# Mutating a nanobody against a gamma-glutamylcyclotransferase family protein

The target was a gamma-glutamylcyclotransferase family protein from Arcobacteraceae.

Target sequence: MKYYLFVYGSMKKDFINHNRLINEKFIGNAISKNKYNMYPDSLYLFPYAIENEKIHHLKGELYILENSNIKDIDLFEGVPDFYYRKLIPVICNEVEINAYIYFRAFNNPNSFENQLQIDYWKKDFENFGVKLGEIFNIIKR

Starting nanobody, numbered sequentially along the chain: DVQLQASGGGSVQAGGSLRLSCVASQNIVFDYIMGWYRQVPGSQRERVALIKFGSTSYAGSVEGRFTISRDNAKNSIYLQMNNLKPEDSAVYYCRAIGSGDYWGQGTQVTVSS

All structures and binding outcomes here were computed, and none was measured.

## F30L, F53D and G98R

Together, F30L, F53D and G98R were predicted to weaken binding greatly. The binder's Phe30 (CDR1) had rested against target Leu45, Ile138 and Ile139, and its Phe53 (CDR2) against Leu43, Leu45 and Phe46. Gly98 (CDR3) had only grazed target Leu75 and Phe76. The variant had no reliable pose. New charges beside hydrophobic surfaces may have been costly, but no single mutation could be blamed.

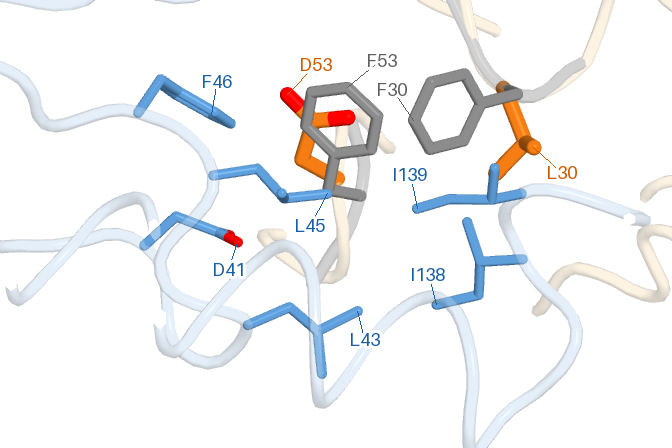
F53D and F30L overlaid on the earlier pose near target Leu43, Leu45, Phe46 and Ile138, with old side chains gray, new ones orange and target residues blue. Only one of the repeated predictions is pictured each time, with dashes for its possible hydrogen bonds; the discussion ignores those that don't recur across predictions.

## I97T

Computed binding went up with I97T, and this variant became the running best. In CDR3, Ile97 had touched target Leu75 and Gly78, whereas threonine kept only Leu75. The binder's Asn27 also lost contact with target Lys140. These losses did not explain the gain, though a smaller, more polar side chain may have suited the site.

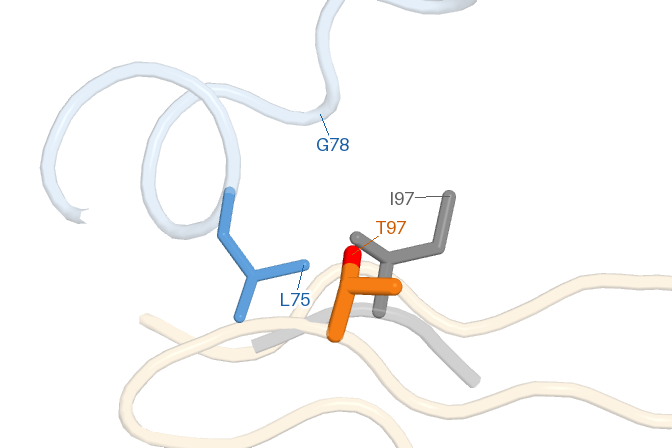
I97T beside target Leu75 and Gly78.

## R95G

R95G scored far below the running best and could not be placed with confidence. CDR3's Arg95 had formed a salt bridge with target Asp81 in the starting design, although in the running best it only brushed Asp81 and Leu75. Glycine probably removed a useful positive charge near that aspartate.

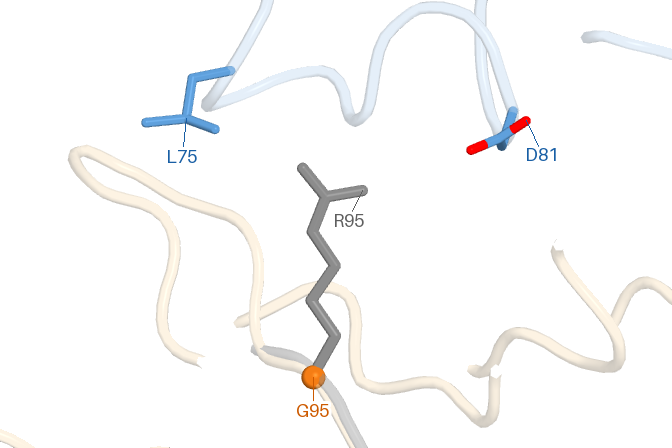
R95G overlaid on the earlier pose near target Leu75 and Asp81.

## F53H

With F53H, computed binding was essentially unchanged, and the mutation was not kept. Phe53 had contacted target Leu43, Leu45, Phe46 and Ile138. The smaller, more polar histidine retained Leu45 and Phe46, while the binder's Phe30 picked up Leu43, perhaps compensating.

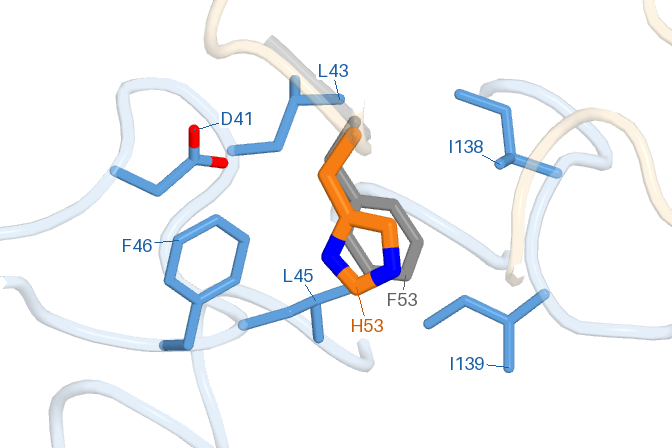
F53H among target Leu43, Leu45, Phe46 and Ile138.

## F53H and S55D

Pairing F53H with S55D was expected to hurt badly, and no dependable pose emerged. Because F53H alone had been neutral, suspicion fell on S55D. Ser55 in CDR2 had hydrogen-bonded to target Asp41 through both backbone and side chain. Aspartate removed the hydroxyl donor and would have set one negative charge against another.

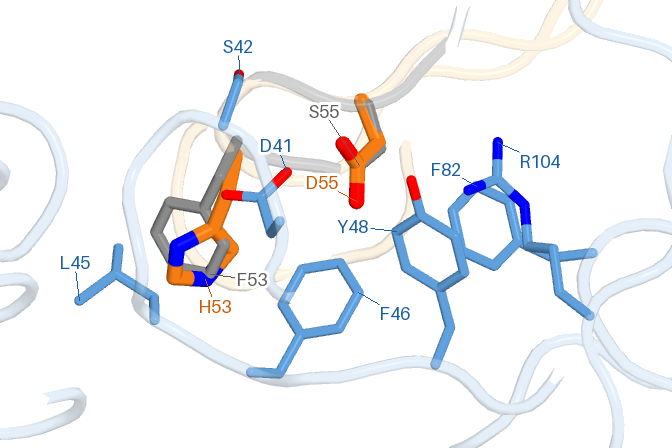
S55D and F53H overlaid on the earlier pose near target Asp41, Leu45 and Phe46.

## D31P, L50G and S55I

The combination of D31P, L50G and S55I underperformed severely in silico, leaving the pose uncertain. The binder's Asp31 (CDR1) had scarcely reached target Phe76, but Leu50 (CDR2) had lain against Asp81 and Phe82. Glycine gave up that packing, isoleucine lacked Ser55's hydroxyl for target Asp41, and proline restricted the backbone. Any of these could have contributed.

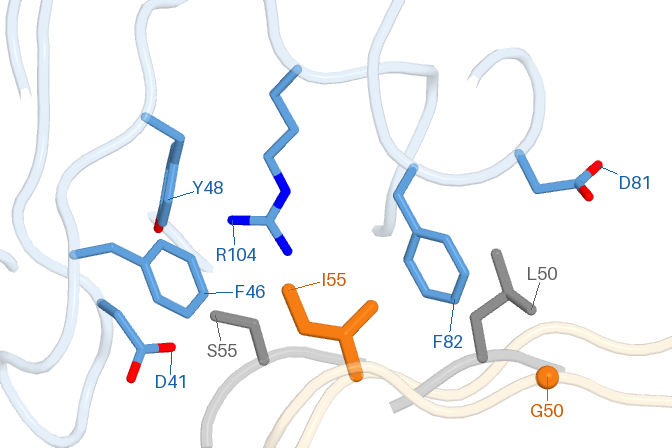
S55I and L50G near target Asp41, Asp81 and Phe82.

## F53H and D101P

Computed binding fell sharply when F53H was combined with D101P, and the model found no convincing pose. With histidine already tolerated at position 53, proline was the likelier cause. CDR3's Asp101 had leaned on target Leu75, and proline's rigid ring may have distorted the loop.

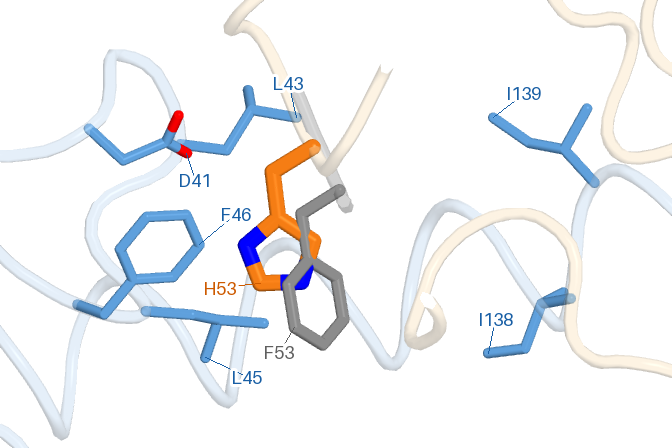
F53H near target Leu43, Leu45 and Phe46.

## F30T, K52Y and D101V

A variant carrying F30T, K52Y and D101V scored far below the running best. The binder's Phe30 had touched target Ile16 and Ile139, Lys52 (CDR2) had lain against Phe46 and Phe82, and Asp101 had met Leu75. A stiff tyrosine ring might have fitted the two phenylalanines less well than flexible lysine, but without a trustworthy pose or separate tests the cause remained open.

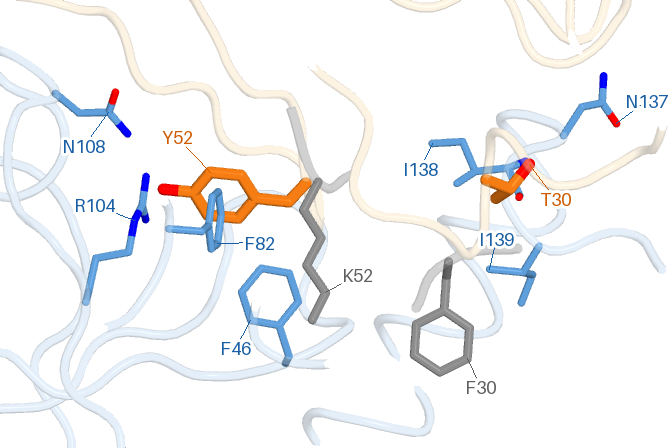
K52Y and F30T overlaid on the earlier pose near target Phe46, Phe82 and Ile139.

## S55A

On its own, S55A was predicted to weaken binding drastically, with no well-defined pose. Alanine is essentially serine without the hydroxyl, so this was a clean test of that group. The result suggested that the side-chain hydrogen bond from the binder's Ser55 to target Asp41 was an anchor.

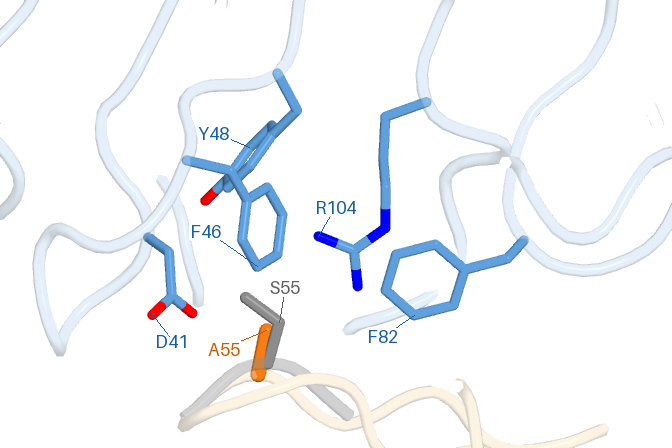
S55A overlaid on the earlier pose near target Asp41 and Phe82.

## F53H and G98D

F53H with G98D outperformed the running best in silico, and both mutations were carried forward. The binder's His53 behaved as before, keeping target Leu45 and Phe46 while Phe30 gained Leu43.

Gly98 had merely skimmed target Arg20, Leu75 and Phe76. Asp98 formed a salt bridge with Arg20, and its backbone hydrogen-bonded to the backbone of Phe76. Since F53H alone had made no difference, the gain most likely came from pairing this new negative charge with the target's arginine.

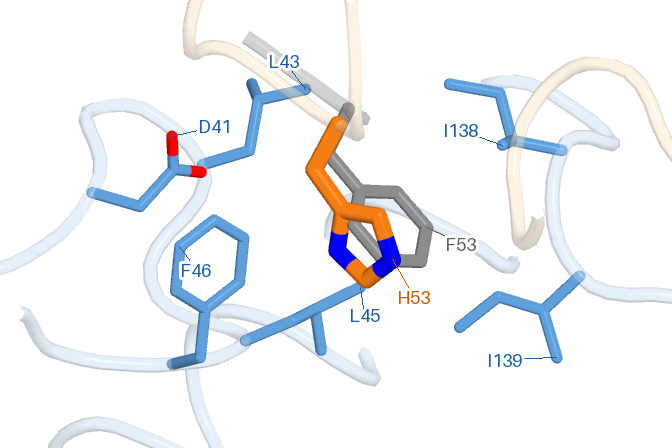
F53H beside target Leu43, Leu45 and Phe46.

## T97Y and D101Y

Introducing T97Y and D101Y sent computed binding steeply down. The binder's Tyr97 reached target Gly78 and hydrogen-bonded to Asp81, while Tyr101 made no stable contact. Both positions thus lost target Leu75. Asp98 also lost its backbone bond to target Phe76, and Phe30 left Leu43. The bulky rings seemed to unseat CDR3, which a new hydrogen bond did not offset.

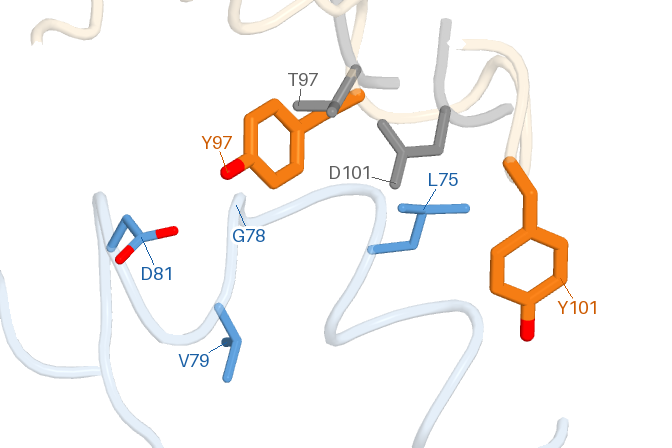
T97Y and D101Y near target Leu75, Gly78 and Asp81.

## G100K

G100K was expected to hurt. Glycine and lysine at this CDR3 position both made only glancing contact with target Leu75, but the binder's Thr97 lost its packing against that leucine. Glycine may have allowed a loop shape that lysine disfavored.

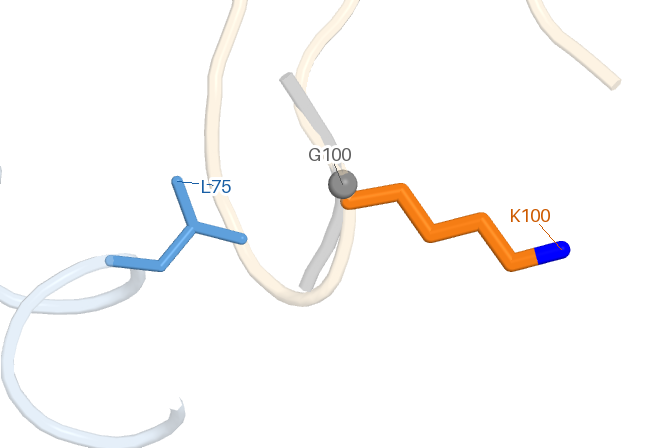
G100K beside target Leu75.

## I33L, D98Y and S99K

Predicted binding weakened greatly with I33L, D98Y and S99K, and the pose was unresolved. The binder's Ile33 (CDR1) had sat against target Glu77 and Phe82, and Ser99 (CDR3) had lightly touched Arg20 and Leu75. Tyr98 could not keep the salt bridge to Arg20, and Lys99 added a like charge nearby. That was a plausible cause, although the altered branching at position 33 could also have mattered.

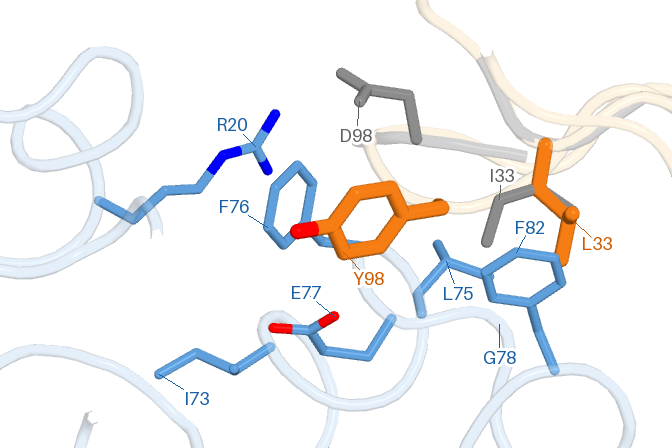
D98Y and I33L overlaid on the earlier pose near target Arg20, Glu77 and Phe82.

## R95E

R95E underperformed by a wide margin in silico and yielded no credible pose. In the current running best, the binder's Arg95 had a salt bridge with target Asp81. Reversing the charge presumably turned attraction into repulsion.

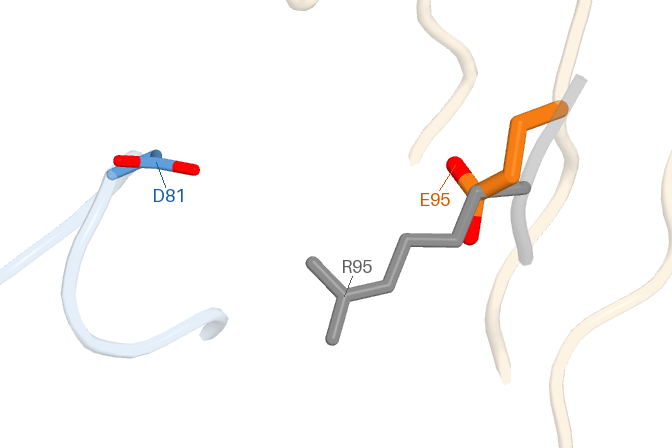
R95E near target Asp81.

## R95Y

R95Y also scored far below the running best, again without a settled pose. Tyrosine offered bulk and a hydrogen-bond donor, but no charge to pair with target Asp81. Alongside the glycine and glutamate results, this suggested that binder position 95 needed arginine's positive charge, and perhaps its reach.

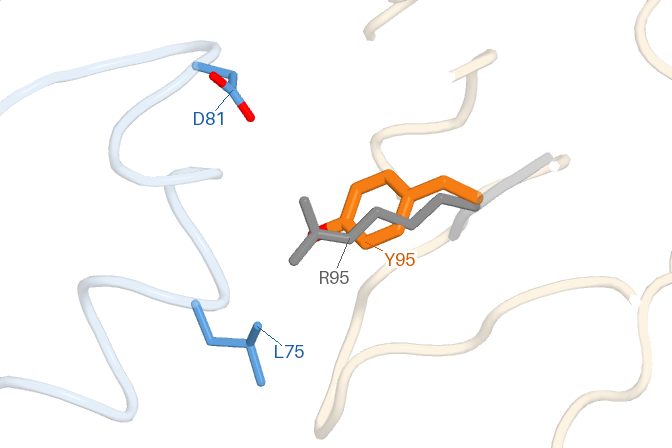
R95Y overlaid on the earlier pose near target Leu75 and Asp81.

## S55G

Computed binding dropped a long way with S55G. The binder's Gly55 kept the backbone hydrogen bond to target Asp41 but lost the side-chain one. As with alanine, the missing hydroxyl was the simplest explanation, and the backbone bond alone appeared insufficient.

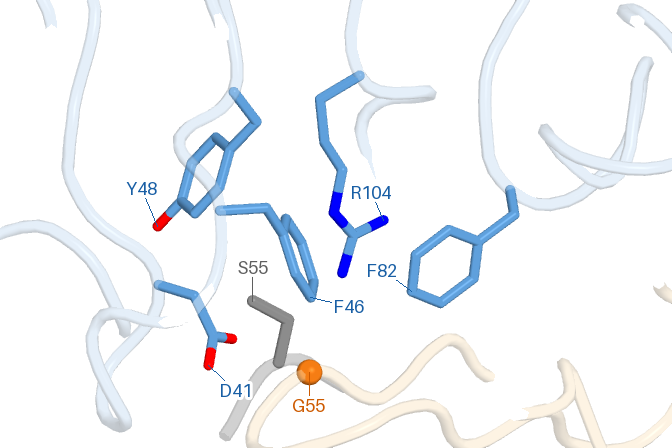
S55G near target Asp41 and Phe82.

## G54D and D98G

G54D together with D98G was predicted to weaken binding markedly. The backbone of CDR2's Gly54 had hydrogen-bonded to target Asp41 and Ser42, whereas Asp54 bonded only to Ser42. Gly98 offered target Arg20 a backbone hydrogen bond in place of the salt bridge, and lost the bond to Phe76.

The pose shifted. The binder's Arg47 gained a salt bridge with target Asp81, and Ser55 picked up Phe82 and Arg104. However, Ile33 lost target Glu77, Tyr37 lost its bond to Asp81, and His53 left Leu45. Undoing G98D probably cost something, and a negative charge near Asp41 may have added to the penalty.

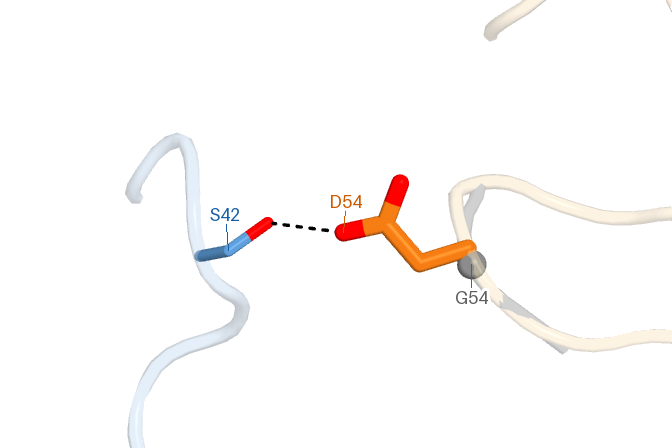
G54D beside target Ser42, with the old binder overlaid on the new pose.

## F30G, L50I and H53G

The variant with F30G, L50I and H53G scored above the running best and replaced it. The binder's Phe30 had contacted target Leu43, Leu45 and Ile138, and His53 had contacted Leu45 and Phe46. Gly30 only grazed Ile138, and Gly53 only skimmed Asp41, Leu43 and Phe46. Ile50 preserved leucine's packing against target Asp81 and Phe82, and Ser55 gained contact with Phe82.

Removing the rings may have let CDR2 settle more favorably. Still, the contacts did not fully explain the gain, and no mutation could be credited alone.

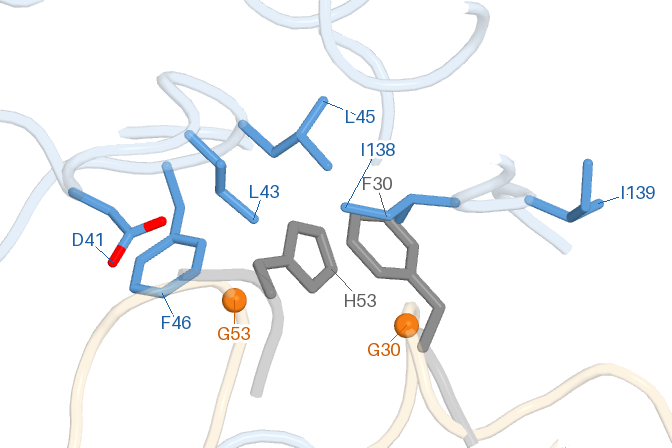
H53G and F30G near target Leu43, Leu45, Phe46 and Ile138.

## The final design

That last variant was the best overall and scored far above the starting nanobody, with a confidently predicted interface. Relative to the start, it carried F30G, L50I, F53G, I97T and G98D.

Final sequence: DVQLQASGGGSVQAGGSLRLSCVASQNIVGDYIMGWYRQVPGSQRERVAIIKGGSTSYAGSVEGRFTISRDNAKNSIYLQMNNLKPEDSAVYYCRATDSGDYWGQGTQVTVSS

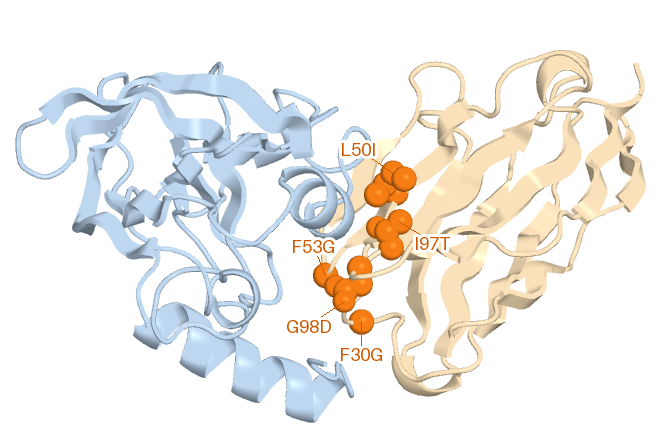
The final complex, with the target pale blue, the binder pale orange and the changed side chains as orange spheres.

## What this target wants from a binder

The predictions favored precise polar partners for the target's charged residues. Asp41, in a loop, called for the hydroxyl of binder Ser55, supported by the backbone of Gly54. Target Asp81 called for positively charged Arg95, with a hydrogen bond from framework Tyr37. The helical Arg20 favored an acidic side chain at binder position 98, joined in the final model by a hydrogen bond from Ser99.

Around these anchors, modest packing seemed enough. The binder's Ile33, Ile50 and Lys52 covered target Phe82, while Thr97 and Asp101 met Leu75. Thr97 also hydrogen-bonded to that leucine's backbone in the final model, a possible advantage over isoleucine. Rings at binder positions 30 and 53 were dispensable, at least alongside Ile50.

The predictions argued against replacing Ser55, Arg95 or Gly100. Less certainly, because the mutations came in groups, they disfavored negative charge near target Asp41, positive charge near Arg20, and proline or bulky aromatics in the stretch of CDR3 that faced Leu75.